The target is a transglycosylase from Ruminococcaceae bacterium BL-4, possibly a single domain of it.

Target sequence: MNVKIPKEQSLKITCAFCKKDFYTNEIRLKTRMHTCGIEDTYYCCPRCGKEYLVCQTNSEIRELMSERESLKGYANQTDIKNYNRFKTVDAEIKRQMKELNHKG

Starting nanobody, numbered sequentially along the chain: QVQLQESGGGLVQAGGSLRLSCAASGSFFFILAMGWYRQAPGKEREQVAGISFDGATYYADSVKGRFTISRDNDTVYLQMNSLKPEDTAVYYCAALVIEGYYSGYAVKYWGQGTQVTVSS

Modelled complex:
Amino acid sequence: MNVKIPKEQSLKITCAFCKKDFYTNEIRLKTRMHTCGIEDTYYCCPRCGKEYLVCQTNSEIRELMSERESLKGYANQTDIKNYNRFKTVDAEIKRQMKELNHKG
Amino acid sequence: QVQLQESGGGLVQAGGSLRLSCAASGSFFFILAMGWYRQAPGKEREQVAGISFDGATYYADSVKGRFTISRDNDTVYLQMNSLKPEDTAVYYCAALVIEGYYSGYAVKYWGQGTQVTVSS
């Protein structure tokens, strides 16, 4: 995953480890494969290198996200079938992300 | 698209406290960070607090020790204690949202703002 954060979309954060400030456009989101098809998304503090886990995904979640992306062109109100499918997939992603990341 | 709903502003006497809330809703992959900004009349909007969803926080020097940002899922709070007249401003919630795993773009969304007025 390679995420670009423009300067105007950035927020200031203080690293809990080194206590130095950085802006979110100074980080790069990275991924690595964990066990059993689980992928970590993380970043490193640009000042000290301390690693921070952002979230985890599994193969099913990533497939659902791919399906949702393919439906984006149909997610307006003019194609009700694909709009409803987009909403269904979106809700399932949220449900599975909460379960995997223990946020409830 | 993401919507931010703020609440908790109002009028309070100097030395008092307020708690602001901001709930995010809509379609997204992940909210990387949320924060609170404020804008007083004739001033530039400034960030007063921030929180990444891994737990790292930021506070402007002017509010350190008095304001506390916290998060519960997609809701962020700002506890404002020992309020001063110079804290008078419109307070805005902001969220930095990663909308899709494959699209790789972040978008900052803003709430409509909530007025905080601190009388002397």

All structures and binding effects described here are computed predictions, not experimental results.

## Candidate 1: Y102M

Y102M, in CDR3, comes out behind the starting design in the prediction. The tyrosine lies against Met65 and Ser66 on a target helix, whereas methionine finds no lasting partner, and the binder's Phe29 also loses the target's Met97. The flexible chain probably fails to settle on this stretch of helix.

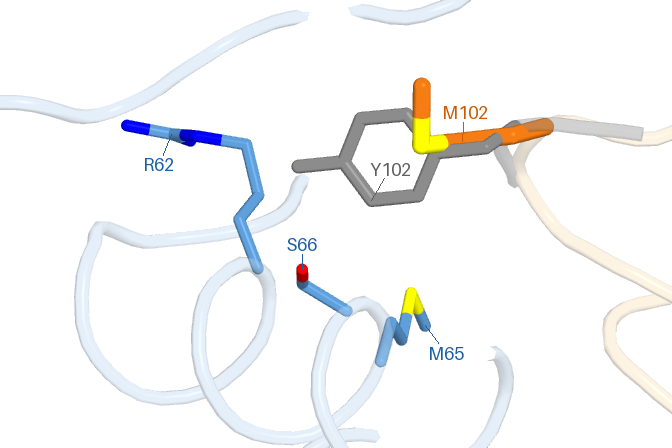
Y102M beside the target's Arg62, Met65 and Ser66, with the old side chain gray, the new one orange and target residues blue. These views use one predicted model apiece and draw its polar contacts as dashes; some don't hold up in repeat predictions, and the text doesn't count them.

## Candidate 2: F28L

The prediction puts F28L, in CDR1, behind the starting design. Phe28 makes a backbone hydrogen bond to the target's Arg68, but leucine only grazes Arg68 and Lys94. The binder's neighboring Ser27 also loses its bond to the target's Asp90. Since leucine has the same backbone atoms, I infer that the ring helps position the loop.

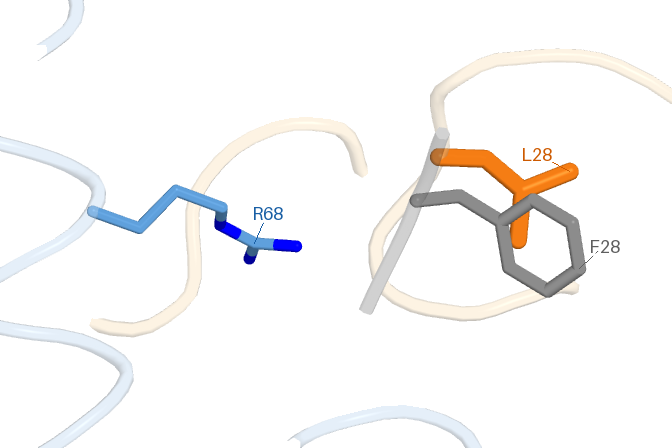
F28L with the target's Arg68.

## Candidate 3: E99N

E99N, in CDR3, comes out level with the starting design in the prediction and is not kept. Both residues bond to the target's Arg68 through their backbone, so the negative charge appears dispensable.

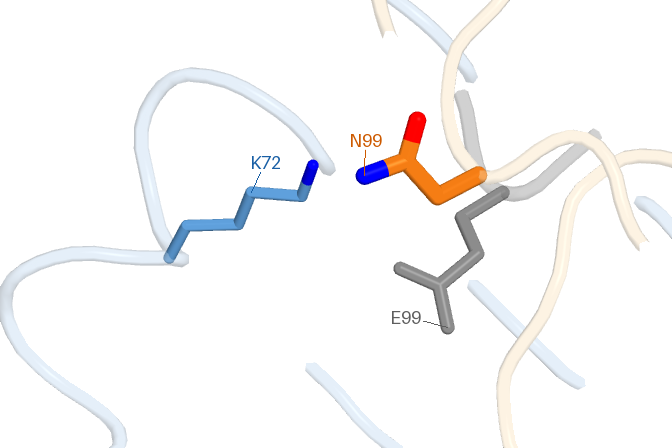
E99N with the target's Lys72.

## Candidate 4: L96Y

With L96Y, in CDR3, the design falls far behind in the prediction. Leucine nestles among the target's Ile5, Gln9, Leu11 and Thr24. Tyrosine adds hydrogen bonds to the backbone of Gln9 and Ser10 but gives up Thr24. Meanwhile the binder's Ile98 loses the target's Val3, and its Phe29 loses Met1 and Thr57. The larger ring seems to shift the fit at a cost the new bonds cannot repay.

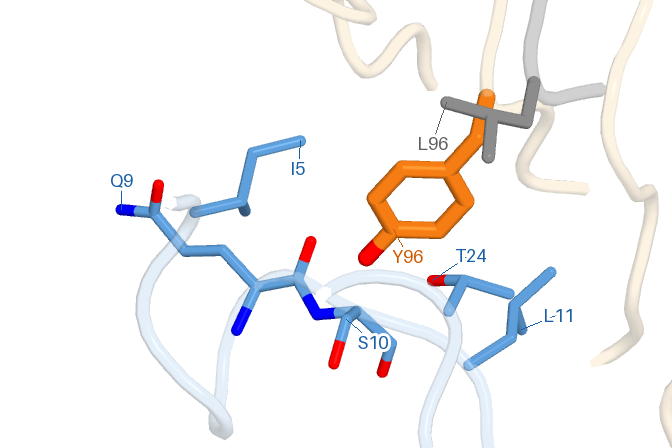
L96Y among the target's Ile5, Gln9, Ser10, Leu11 and Thr24.

## Candidate 5: Y58D

Y58D, in CDR2, comes out far behind in the prediction. The tyrosine covers the target's strand residues Lys12, Ile13 and Asp21. Aspartate still reaches Lys12 and Ile13, forming a salt bridge with the lysine and a hydrogen bond to Thr14, but it brings a negative charge close to Asp21. Repulsion and the loss of the broad ring probably outweigh those gains, and the binder's Phe29 and Phe30 shed contacts too.

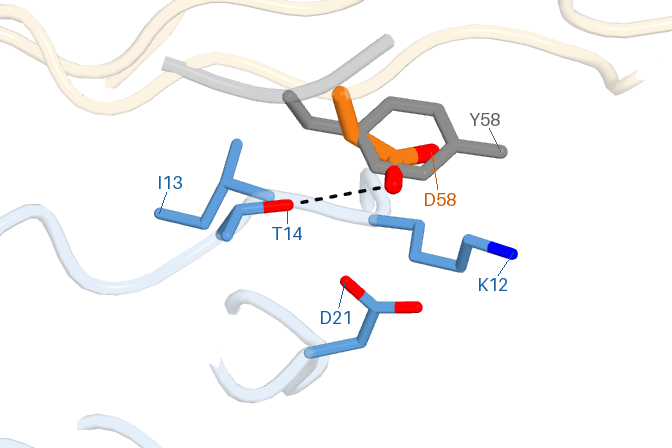
Y58D with the target's Lys12, Ile13, Thr14 and Asp21.

## Candidate 6: G35T

The CDR1 substitution G35T lands far behind the starting design in the prediction. Glycine only skims the target's Leu11 and threonine rests against it, while the binder's Phe30 loses the target's Cys55. These changes hardly explain so large a drop, though a branched side chain may crowd a spot that needs to stay open.

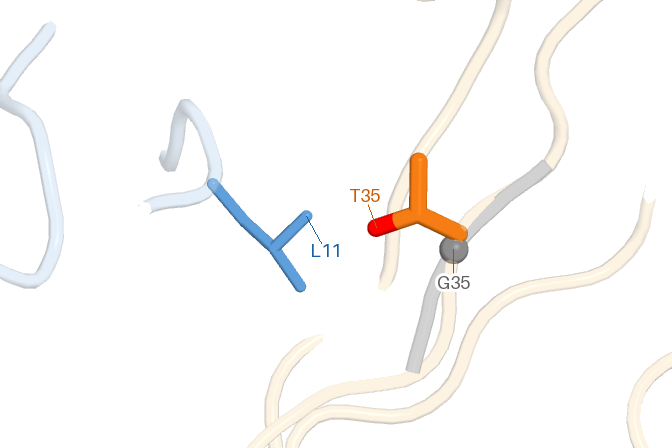
G35T with the target's Leu11.

## Candidate 7: F30D

F30D, also in CDR1, comes out behind in the prediction. Phenylalanine sits on Val54 and Cys55 of a target strand, and aspartate holds no stable contact at all. A short, charged group is likely a poor match for this nonpolar patch.

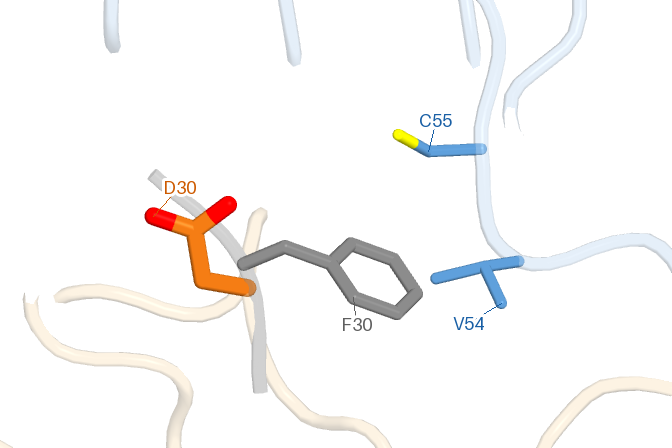
F30D with the target's Val54 and Cys55.

## Candidate 8: K108T

In the prediction, K108T in CDR3 trails the starting design. Lysine lies along the target's Gln9 and Leu11, with hydrogen bonds to Gln9 and the backbone of Ser10. Threonine engages only Gln9, and the binder's Leu96 also slips off Leu11. Lysine's reach appears to matter here. The starting design remains the running best.

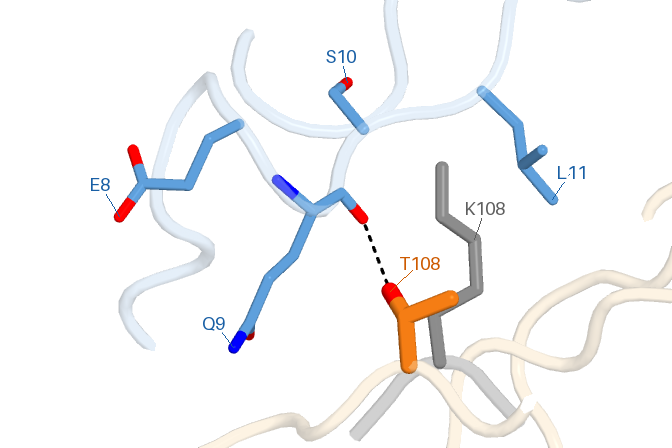
K108T with the target's Glu8, Gln9, Ser10 and Leu11.

## Candidate 9: D54G

D54G, in CDR2, comes out ahead in the prediction and becomes the running best. Aspartate bonds to the target's Tyr43 and leans on Tyr52, while glycine merely brushes Tyr52 and Leu53. Its neighbors take over, with the binder's Ser52 bonding to the target's Tyr43 and its Ala56 meeting the target's Tyr52. Removing the side chain may let the loop settle better while sparing it the cost of burying a charge.

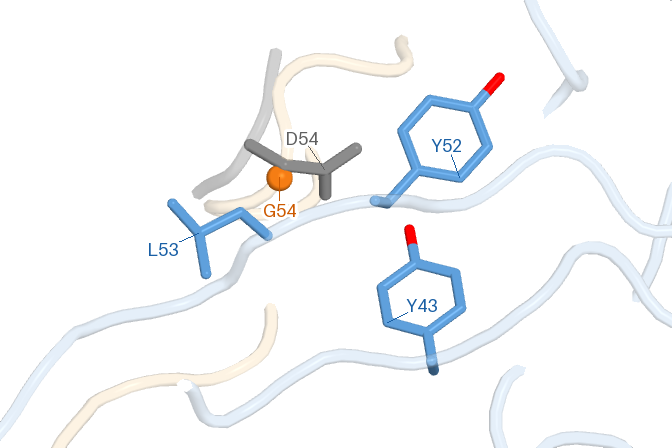
D54G with the target's Tyr43, Tyr52 and Leu53.

## Candidate 10: A56S

Added to D54G, the CDR2 substitution A56S moves ahead in the prediction and is carried forward. Alanine rests on the target's Tyr52, whereas serine lightly touches Ile13 through Ala16, Tyr43 and Tyr52. Elsewhere, the binder's Leu32 picks up the target's Val54, and its Asn73 reaches the target's His102. Serine makes no firm contact of its own, so the gain may come from a subtle reseating of the binder.

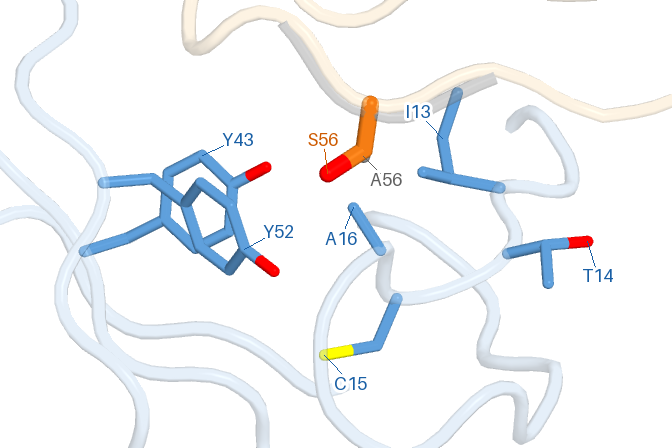
A56S among the target's Ile13, Thr14, Cys15, Ala16, Tyr43 and Tyr52.

## Candidate 11: F30L

F30L comes out about even with the running best in the prediction, so Phe30 stays. In this design the ring contacts the target's Leu29, Thr41, Val54 and Cys55, of which leucine keeps Thr41 and Val54. Taken with F30D, this suggests that the position needs hydrophobic bulk but not necessarily a ring.

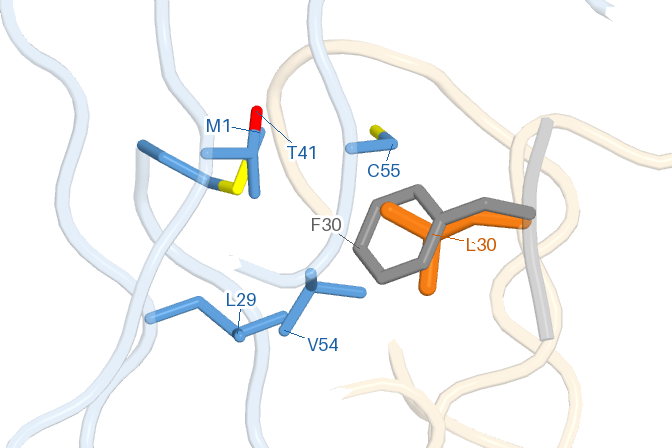
F30L with the target's Met1, Leu29, Thr41, Val54 and Cys55.

## Candidate 12: G104H

The prediction places G104H, in CDR3, ahead, and it joins D54G and A56S in the running best. Glycine pairs backbone to backbone with the target's Asn2 and Lys4. Histidine trades those bonds for side-chain contact with Met1 and Val3. Nearby, the binder's Tyr101 gains the target's Ser66 and Glu69, and its Tyr102 bonds to Ser66. Some contacts lapse elsewhere, but CDR3 seems to gain overall by engaging both the target's N-terminus and its helix.

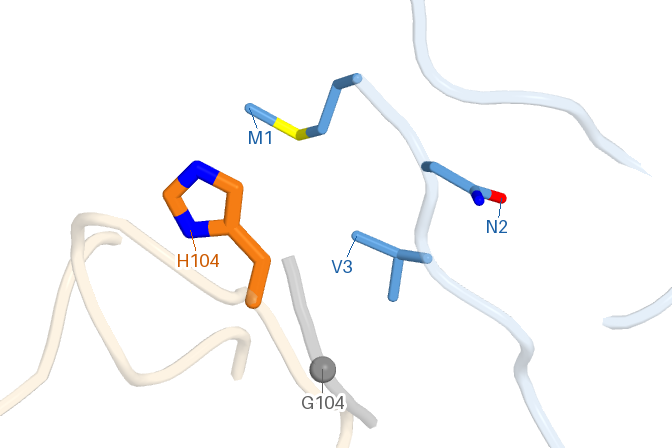
G104H with the target's Met1, Asn2 and Val3.

## Candidate 13: S56W

S56W comes out far behind the running best in the prediction. In place of serine's light touches, tryptophan presses on the target's Ala16 and Tyr52. Although the binder's Phe29 and Tyr101 gain contacts, its Ser52 loses packing against the target's Tyr43, its Leu32 loses Val54 and its Phe30 loses Met1. The indole is probably too large to let its neighbors seat.

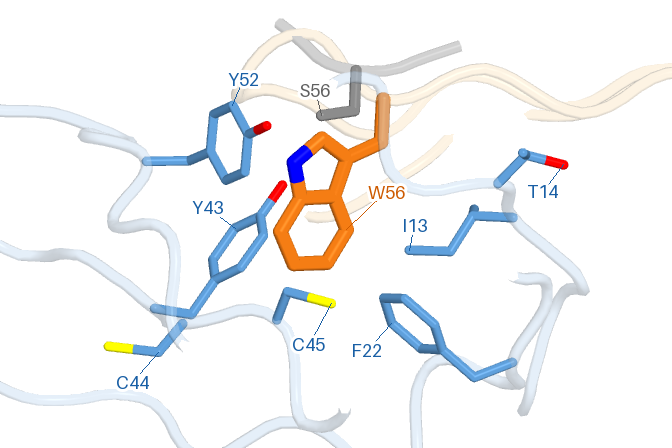
S56W with the target's Ile13, Thr14, Phe22, Tyr43, Cys44, Cys45 and Tyr52.

## Candidate 14: Y102N

With Y102N the design stays level in the prediction, and the substitution is not adopted. Tyrosine here bonds to the target's Ser66 and lies against Glu69. Asparagine just grazes Glu69, but the binder's Tyr105 gains a hydrogen bond to the target's Lys72, which may compensate. The ring is therefore not essential in this design. Methionine was tried in a different background, so the two results are not directly comparable.

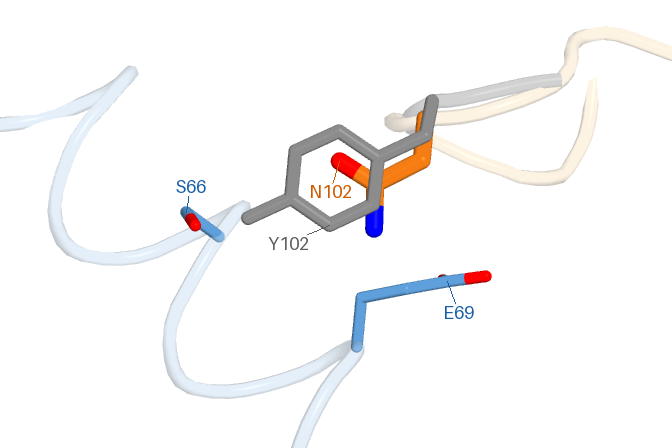
Y102N with the target's Ser66 and Glu69.

## Candidate 15: S56G

S56G neither gains nor loses ground in the prediction, and serine is retained. Glycine keeps faint contact with the target's Ile13, Thr14 and Ala16. The binder's Thr57 adds a backbone hydrogen bond to Thr14, while its Ser52 loses packing against the target's Tyr43. Small size seems to matter more than the hydroxyl, although size alone does not explain serine's advantage over alanine.

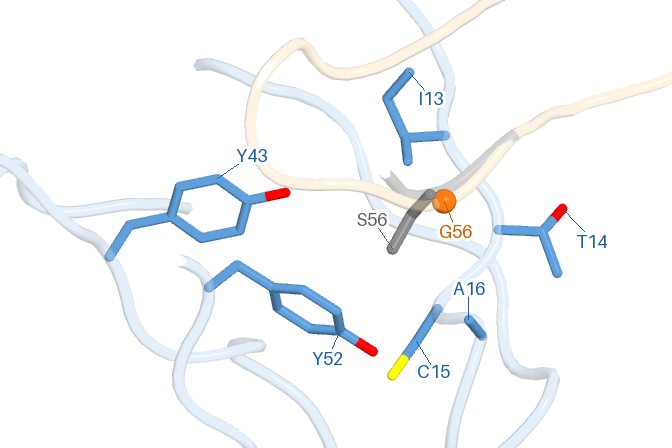
S56G among the target's Ile13, Thr14, Cys15, Ala16, Tyr43 and Tyr52.

## Candidate 16: T57K

T57K, in CDR2, comes out level with the running best in the prediction and is left out. Threonine and lysine make the same backbone-to-backbone hydrogen bond with the target's Thr14, which probably explains why the side chain makes so little difference.

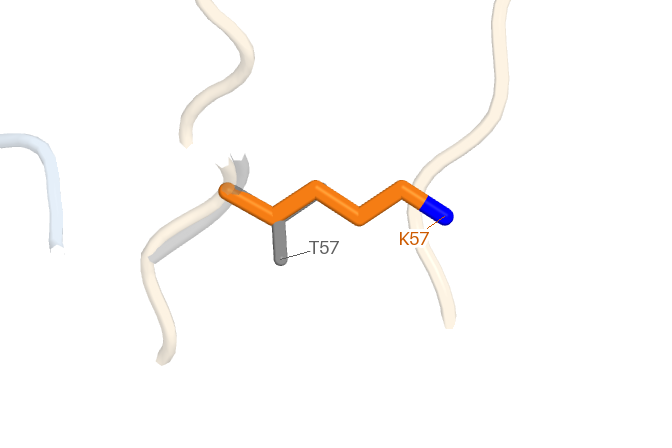
T57K, with no target residue near enough to be drawn.

## The resulting design

The overall best is candidate 12, carrying D54G, A56S and G104H. It comes out far ahead of the starting design in the prediction, and its interface is modelled with confidence.

Final sequence: QVQLQESGGGLVQAGGSLRLSCAASGSFFFILAMGWYRQAPGKEREQVAGISFGGSTYYADSVKGRFTISRDNDTVYLQMNSLKPEDTAVYYCAALVIEGYYSHYAVKYWGQGTQVTVSS

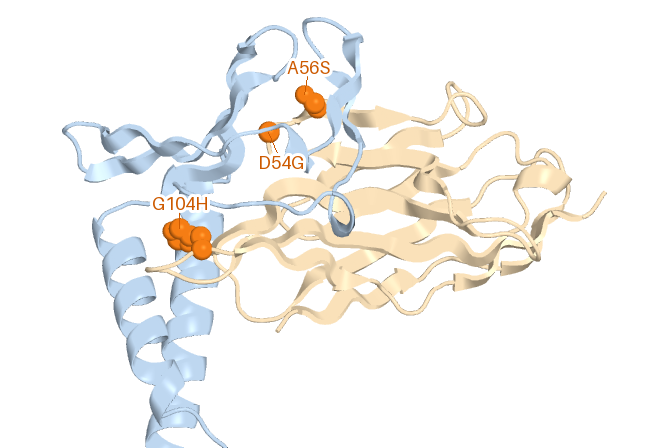
The whole final complex, with the target pale blue, the binder pale orange and the side chains that differ from the start as orange spheres.

## What this target wants

In CDR1, the predictions favor a large hydrophobic residue at binder position 30, phenylalanine or leucine, against the target's Val54 patch. They favor phenylalanine at 28, whose backbone bonds to the target's Arg68, and glycine at 35. The binder's Phe29 and Leu32 also make nonpolar contacts, but neither was varied.

In CDR2, they favor glycine at 54 and serine or glycine at 56, which appear to leave room for the binder's Ser52 to meet the target's Tyr43. Position 57 contributes through its backbone, and tyrosine at 58 covers the target's Lys12 and Ile13.

In CDR3, they favor leucine at 96 against the target's Ile5 and Leu11, histidine at 104 against Met1 and Val3, and a long lysine at 108 along Gln9 and Leu11. Position 99 accepts asparagine, as does 102 in the final design, whereas methionine at 102 falls behind in the starting one.

The predictions disfavor aspartate at binder positions 30, 54 and 58, and added bulk such as threonine at 35, tryptophan at 56 or tyrosine at 96. In these models, a new hydrogen bond or salt bridge does not make up for disturbed packing around it.